Replacements in an antibody Fv against neurotoxin LmNaTx34.2

Target, neurotoxin LmNaTx34.2 from Lychas mucronatus: DGYLMVRAGREKGCKIWCVINNEYCDKDCKLKGGNYGYCYFWKLACYCEGLPTSSPDIWTYEKNTCST

Starting Fv: VH: QVQLVESGGGVVRPGRSLRLSCAASGFTVSSNSMNWVRQAPGKGLEWVAYIYKYSDFAYYRDSVKGRFTISRDDSKNTLYLQMNSLRTEDTAVYYCARTYYEEYSEDNDIIKMDVWGLGTTVTVSS VL: DIVMTQSPLSLSVTPGEPASISCRSSQSVGPPGRPNMLDWYLQKPGHSPQLLIYLGSNRFSGVPDRFSGSGSGTEYTLKISRVEAEDVGVYYCMQGMQLPLTFGQGTKLEIK

Here is the predicted structure of the unmutated complex.
Amino acid sequence: DGYLMVRAGREKGCKIWCVINNEYCDKDCKLKGGNYGYCYFWKLACYCEGLPTSSPDIWTYEKNTCST
Amino acid sequence: QVQLVESGGGVVRPGRSLRLSCAASGFTVSSNSMNWVRQAPGKGLEWVAYIYKYSDFAYYRDSVKGRFTISRDDSKNTLYLQMNSLRTEDTAVYYCARTYYEEYSEDNDIIKMDVWGLGTTVTVSS
Amino acid sequence: DIVMTQSPLSLSVTPGEPASISCRSSQSVGPPGRPNMLDWYLQKPGHSPQLLIYLGSNRFSGVPDRFSGSGSGTEYTLKISRVEAEDVGVYYCMQGMQLPLTFGQGTKLEIK
């Protein structure tokens, strides 16, 4: 489980940004092999359940390369 | 210790404006997400607006969207609520409140609205 | 919007006796496998609200251990094991699962 990570582009290495769109986060989570995703508005990020922390799609402090 | 003190309330006619201030001590407003919550006379609590830490990004309840603006001044360590086009249903005690959470946590965070101000009263009447 | 419904809306308790307040949400306020996004506040007469319980069951600093929170999904309970005179006031639950943040209607606790 964890926050979904942007894999390419200017925001690479950042958490996927989200304010209210649970459906977007859920779809992205499931496309990546997760079970359930949602918008964690407190941190403005998509959260995904059903992926291991080792997944390349899960943001961790150690993996963080967000420059913004 | 940590404290929030609101000011700027008053009695105004409908259609007028007021700006509320919320002065913080013991912590920095810019490094915490902040809320305005209101309570109409004899009624319960109603969330009004939220501003994200390290950002000007904000979100509002629908009934105030377009009329109210939450903001902060980091140099004065103060949160603001600009209230325009006031209506009688905006009559309430207004509280500011801090939401605390760990910035670098990877899992379920400690999320708590742990510091509340004293409140300032806004009365909108004709 | 998630509607939070408290029960009872008023409660009169003999000092030293337990009290229980329930809060029901119109949809789940806790996804599987994580803490519930449900807080409890007390507003004492003439005062601003103060946090009692956050994330379903965590007692805030300085809150006596006679207060406890429990529940999951759409049903949550605040319990006071032995009510004291200082516990008088209005209790609110609040969901932090989605915007807008929403509170229950409040439960007024009085001493018999």

The site centred on target loop residues F41, W42 and K43, beside the strand tyrosines Y36, Y38 and Y40. Numbering is sequential along each chain, and antibody residues are labelled heavy-chain or light-chain. All structures and outcomes were computed predictions, not measurements.

1. Heavy-chain Y52->R + light-chain P31->R changed a CDR-H2 tyrosine touching target K43 and L44 and a CDR-L1 proline against target Y36 and Y38. Predicted binding rose, and this candidate became the current lead. Heavy-chain R52 hydrogen-bonded to the target backbone at F41 and W42, while light-chain R31 kept the tyrosine contacts and added a salt bridge to target E49. Either polar gain may have helped.

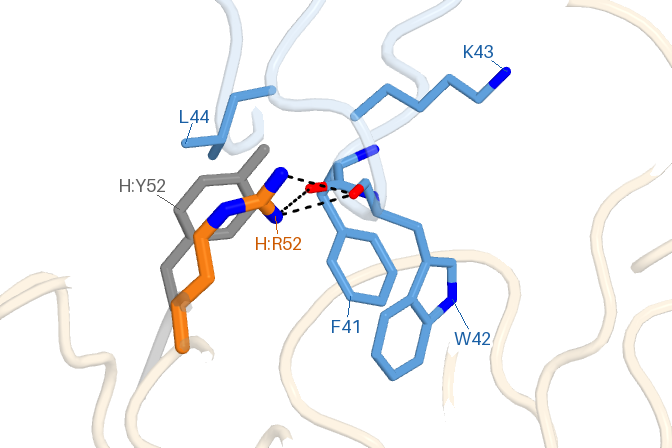
Heavy-chain Y52->R near target F41, W42, K43 and L44, with the old side chain gray, the new orange and the target blue. These views use one predicted model apiece and draw its polar contacts as dashes; some don't hold up in repeat predictions, and the text doesn't count them.

2. Light-chain R31->L + L99->A replaced that salt-bridging arginine and a CDR-L3 leucine resting on target F41. The modelled interface was far worse than the current lead's. Light-chain L31 lay against target Y40 and Y47, and the alanine still touched target F41. Displaced CDR-L1 packing or reduced hydrophobic bulk may have been responsible.

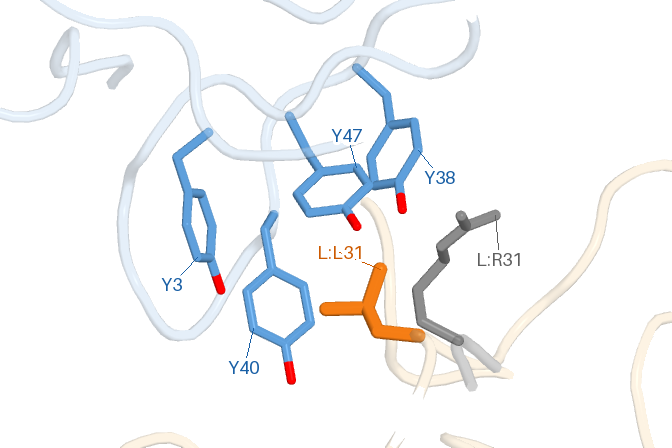
Light-chain R31->L with target Y38, Y40 and Y47.

3. Heavy-chain Y101->Q + light-chain Q98->T altered a CDR-H3 ring against target W42 and a CDR-L3 amide hydrogen-bonded to target N22. Expected affinity was compromised. The new glutamine still engaged target W42, but the threonine only grazed N22, and the bridge to target E49 disappeared. Losing aromatic surface and polar contacts together may have mattered.

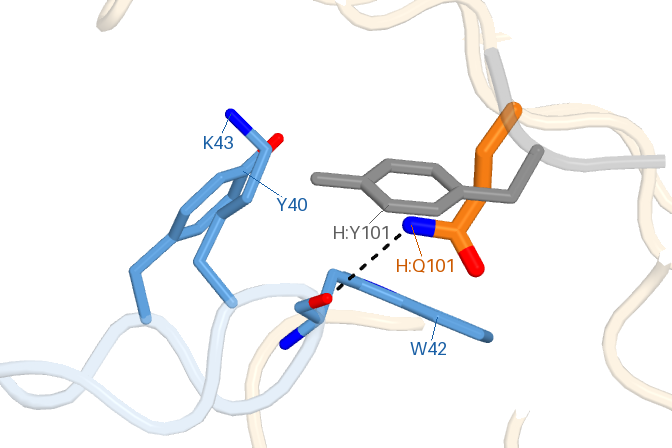
Heavy-chain Y101->Q with target Y40, W42 and K43.

4. Light-chain P32->S + R34->H changed CDR-L1 residues that brushed target E49 and leaned on Y47, respectively. Predicted binding stayed about level, and the lead was retained. The serine hydrogen-bonded to target D1 and E49, and the histidine nestled among four target tyrosines, yet these additions brought no clear benefit.

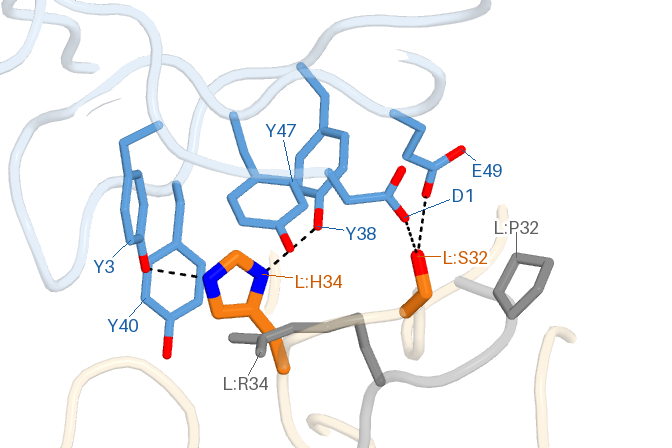
Light-chain P32->S + R34->H with target D1, Y3, Y38, Y40, Y47 and E49.

5. Light-chain G33->R + L99->I replaced a CDR-L1 glycine lacking stable contacts and the leucine on target F41. The computed interface was better, making this the current lead. The arginine formed a salt bridge with target D1 and a backbone hydrogen bond to E49, while the isoleucine stayed on target F41. Positive charge plausibly suited this acidic edge, although neither replacement was tested alone.

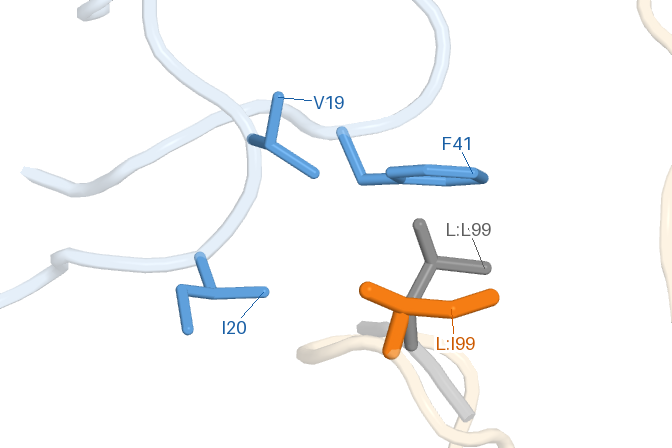
Light-chain L99->I with target V19, I20 and F41.

6. Heavy-chain K112->Y + light-chain R33->K exchanged a CDR-H3 lysine without steady contacts and the arginine spanning target D1 and E49. Expected affinity was reduced. The tyrosine found no partner, and the new lysine kept the bridge to target D1 but lost E49, suggesting that charge alone might not substitute for arginine's reach.

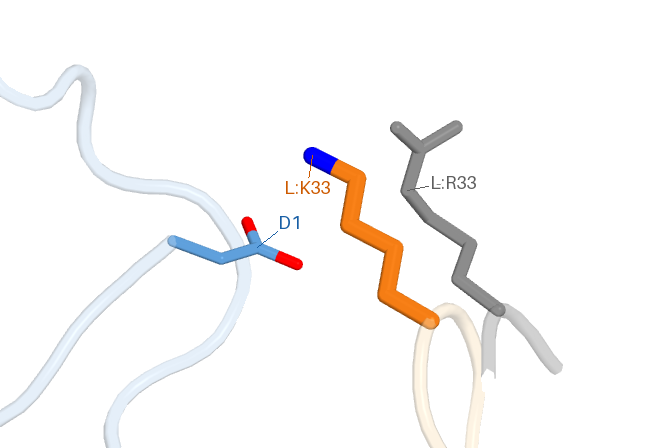
Light-chain R33->K with target D1.

7. Heavy-chain R52->F + light-chain G96->Y placed rings at two positions hydrogen-bonded to target W42, the second in CDR-L3. Predicted binding fell sharply. Both rings contacted target W42, and the tyrosine kept its backbone bond. Phenylalanine cannot donate a side-chain hydrogen bond to the target backbone, a possible cause, as was crowding by two rings.

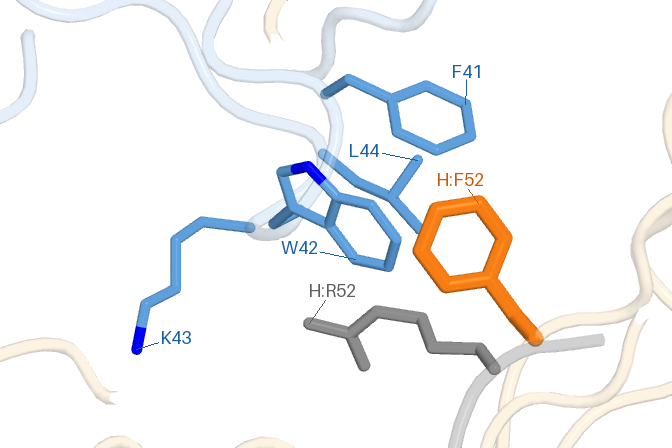
Heavy-chain R52->F with target F41, W42 and L44.

8. Light-chain R33->H + R34->G removed one arginine at target D1 and E49 and another on target Y47. The modelled interface was much poorer than the current lead's. The histidine hydrogen-bonded to target D1 without a salt bridge, the glycine made no lasting contact, and the pose shifted. CDR-L1 had probably lost its anchorage.

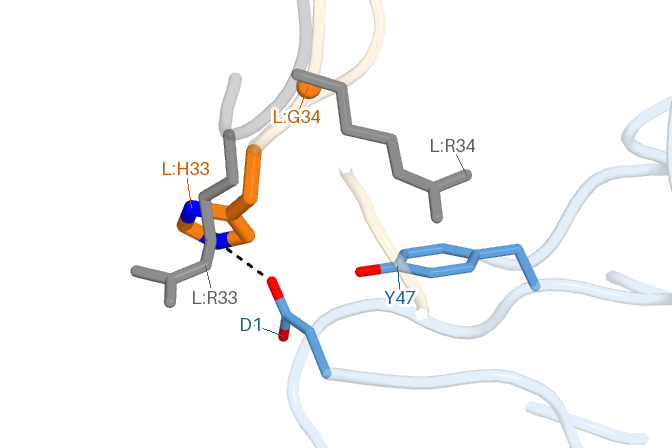
Light-chain R33->H + R34->G with target D1 and Y47.

9. Heavy-chain S33->H + light-chain R34->H replaced an unengaged CDR-H1 serine and the arginine on target Y47. Expected affinity improved, and both were carried forward. Heavy-chain H33 met target W42, while light-chain H34 sat among target Y3, Y38, Y40 and Y47, hydrogen-bonding to the first two. Because the latter replacement accompanied no gain in candidate 4, the benefit may have required heavy-chain H33 or the altered CDR-L1 surroundings.

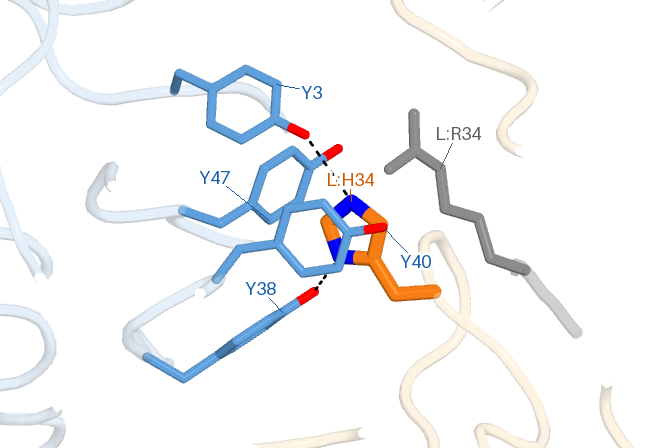
Light-chain R34->H with target Y3, Y38, Y40 and Y47.

10. Heavy-chain Y59->S + Y101->W changed tyrosines resting on target V19 and W42, respectively. Predicted binding held roughly steady, leaving the lead in place. The serine scarcely reached target V19, whereas the tryptophan covered target W42 and K43 and hydrogen-bonded to Y40. Loss and gain may have cancelled.

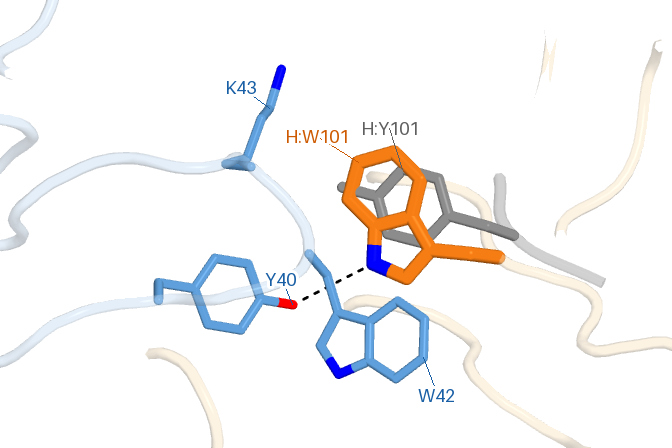
Heavy-chain Y101->W with target Y40, W42 and K43.

11. Heavy-chain R52->Y + light-chain I99->L restored starting residues where arginine touched target W42 and L44 and isoleucine touched target F41. The computed interface about equalled that of the current lead, which was kept. The tyrosine also hydrogen-bonded to the target W42 backbone and the leucine covered F41, so each apparently filled its predecessor's role.

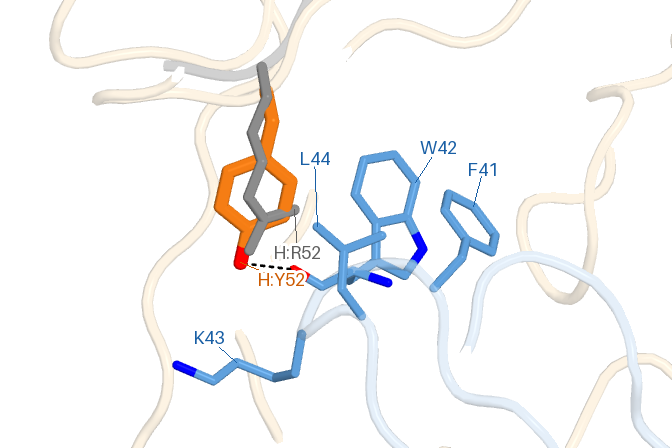
Heavy-chain R52->Y with target F41, W42 and L44.

12. Light-chain R31->W + G96->F replaced the arginine on target Y36, Y38 and E49 and the glycine bonded to target W42. Expected affinity was approximately conserved, and neither was adopted. The tryptophan retained only target Y38, while the phenylalanine kept the backbone bond and added packing against target W42, perhaps offsetting the lost salt bridge.

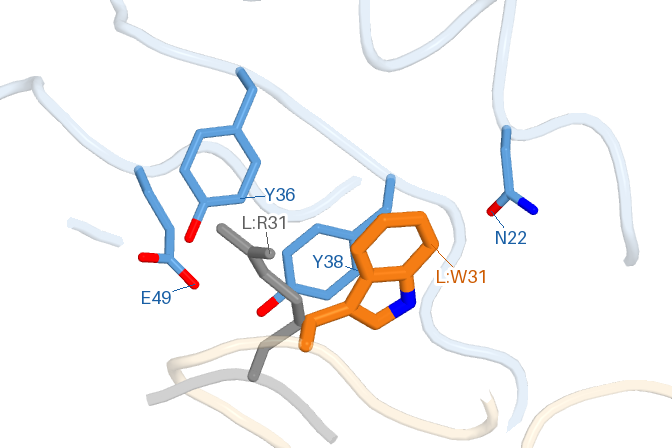
Light-chain R31->W with target Y36, Y38 and E49.

13. Light-chain R31->P + H34->K changed the same arginine and the histidine within the target's tyrosine cluster. Predicted binding dropped steeply. The proline touched only target Y38, and the lysine lost that ring while still reaching target Y3, Y40 and Y47. Weakening both the acidic and aromatic contacts probably accounted for the fall.

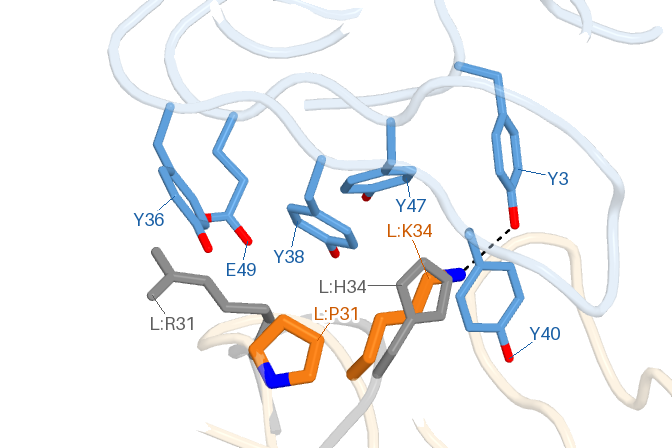
Light-chain R31->P + H34->K with target Y3, Y36, Y38, Y40, Y47 and E49.

14. Light-chain P32->E + Q98->M replaced the proline skimming target E49 and the glutamine bonded to target N22. The modelled interface was comparable to the current lead's and did not displace it. The glutamate approached the like-charged target D1, and the methionine lost the hydrogen bond, suggesting that both positions were tolerant.

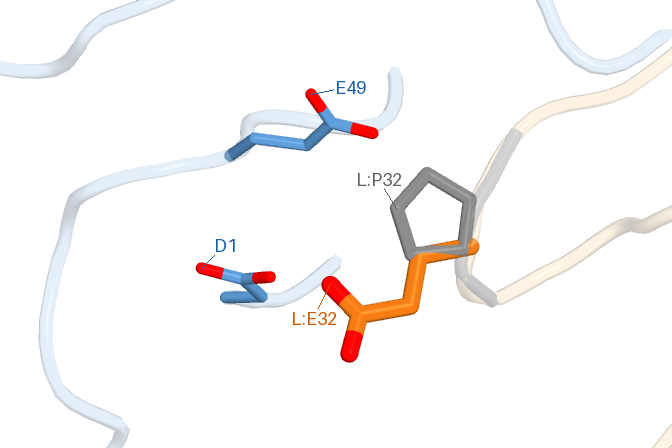
Light-chain P32->E with target D1 and E49.

15. Heavy-chain R52->Y + light-chain R31->Y exchanged the arginines bonded to target W42 and E49, respectively. Expected affinity weakened. Heavy-chain Y52 hydrogen-bonded to the target backbone, while light-chain Y31 gained target N22 but lost Y36 and E49. Since candidate 11 tolerated the heavy-chain replacement, the light-chain one was the likelier cause.

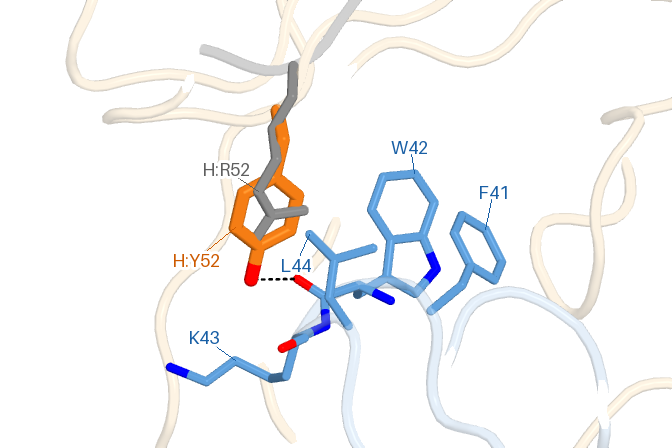
Heavy-chain R52->Y with target W42, K43 and L44.

16. Heavy-chain E106->W + light-chain I99->M changed a CDR-H3 glutamate with no persistent contact and the isoleucine on target F41. Predicted binding barely moved, and the lead stood. The tryptophan remained unengaged, and the methionine lay against target F41 and W42, apparently an adequate hydrophobic substitute.

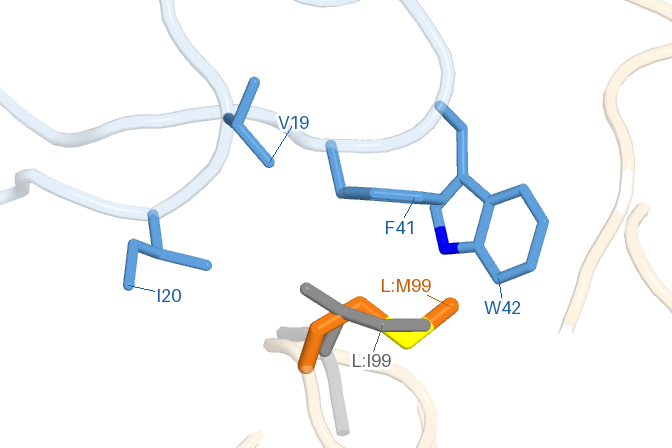
Light-chain I99->M with target V19, I20, F41 and W42.

Candidate 9 was the best overall, with a confidently modelled interface and predicted binding far better than that of the starting Fv. It carried heavy-chain S33->H + Y52->R and light-chain P31->R + G33->R + R34->H + L99->I.

Final Fv: VH: QVQLVESGGGVVRPGRSLRLSCAASGFTVSSNHMNWVRQAPGKGLEWVAYIRKYSDFAYYRDSVKGRFTISRDDSKNTLYLQMNSLRTEDTAVYYCARTYYEEYSEDNDIIKMDVWGLGTTVTVSS VL: DIVMTQSPLSLSVTPGEPASISCRSSQSVGRPRHPNMLDWYLQKPGHSPQLLIYLGSNRFSGVPDRFSGSGSGTEYTLKISRVEAEDVGVYYCMQGMQIPLTFGQGTKLEIK

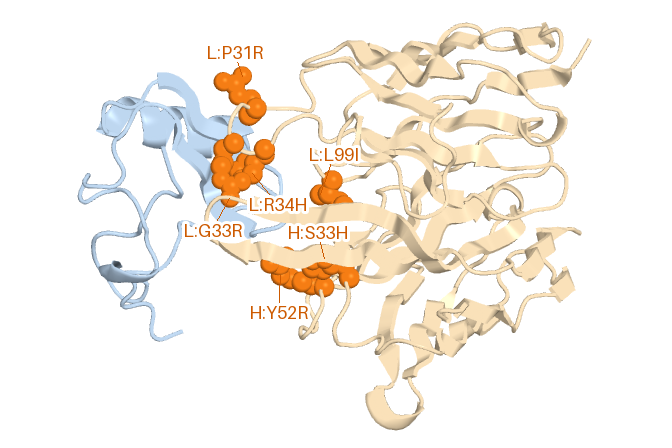
The final complex, with the target pale blue, the binder pale orange and side chains differing from the start as orange spheres.

The predictions favored a binder that gripped two neighbouring patches. At the target F41 and W42 loop, they favored rings at heavy-chain 33, 50 and 101, a hydrogen-bond donor such as arginine or tyrosine at heavy-chain 52, and leucine, isoleucine or methionine at light-chain 99. At the target's tyrosine cluster and its acidic edge, they favored histidine at light-chain 34 alongside arginines at light-chain 31 and 33, which offer both packing surface and positive charge.

Replacements to avoid, each judged only within a pair, included phenylalanine at heavy-chain 52, glutamine at heavy-chain 101, alanine at light-chain 99, lysine or histidine at light-chain 33, and glycine or lysine at light-chain 34. Giving up light-chain R31 preserved predicted binding only when tryptophan there was paired with light-chain F96.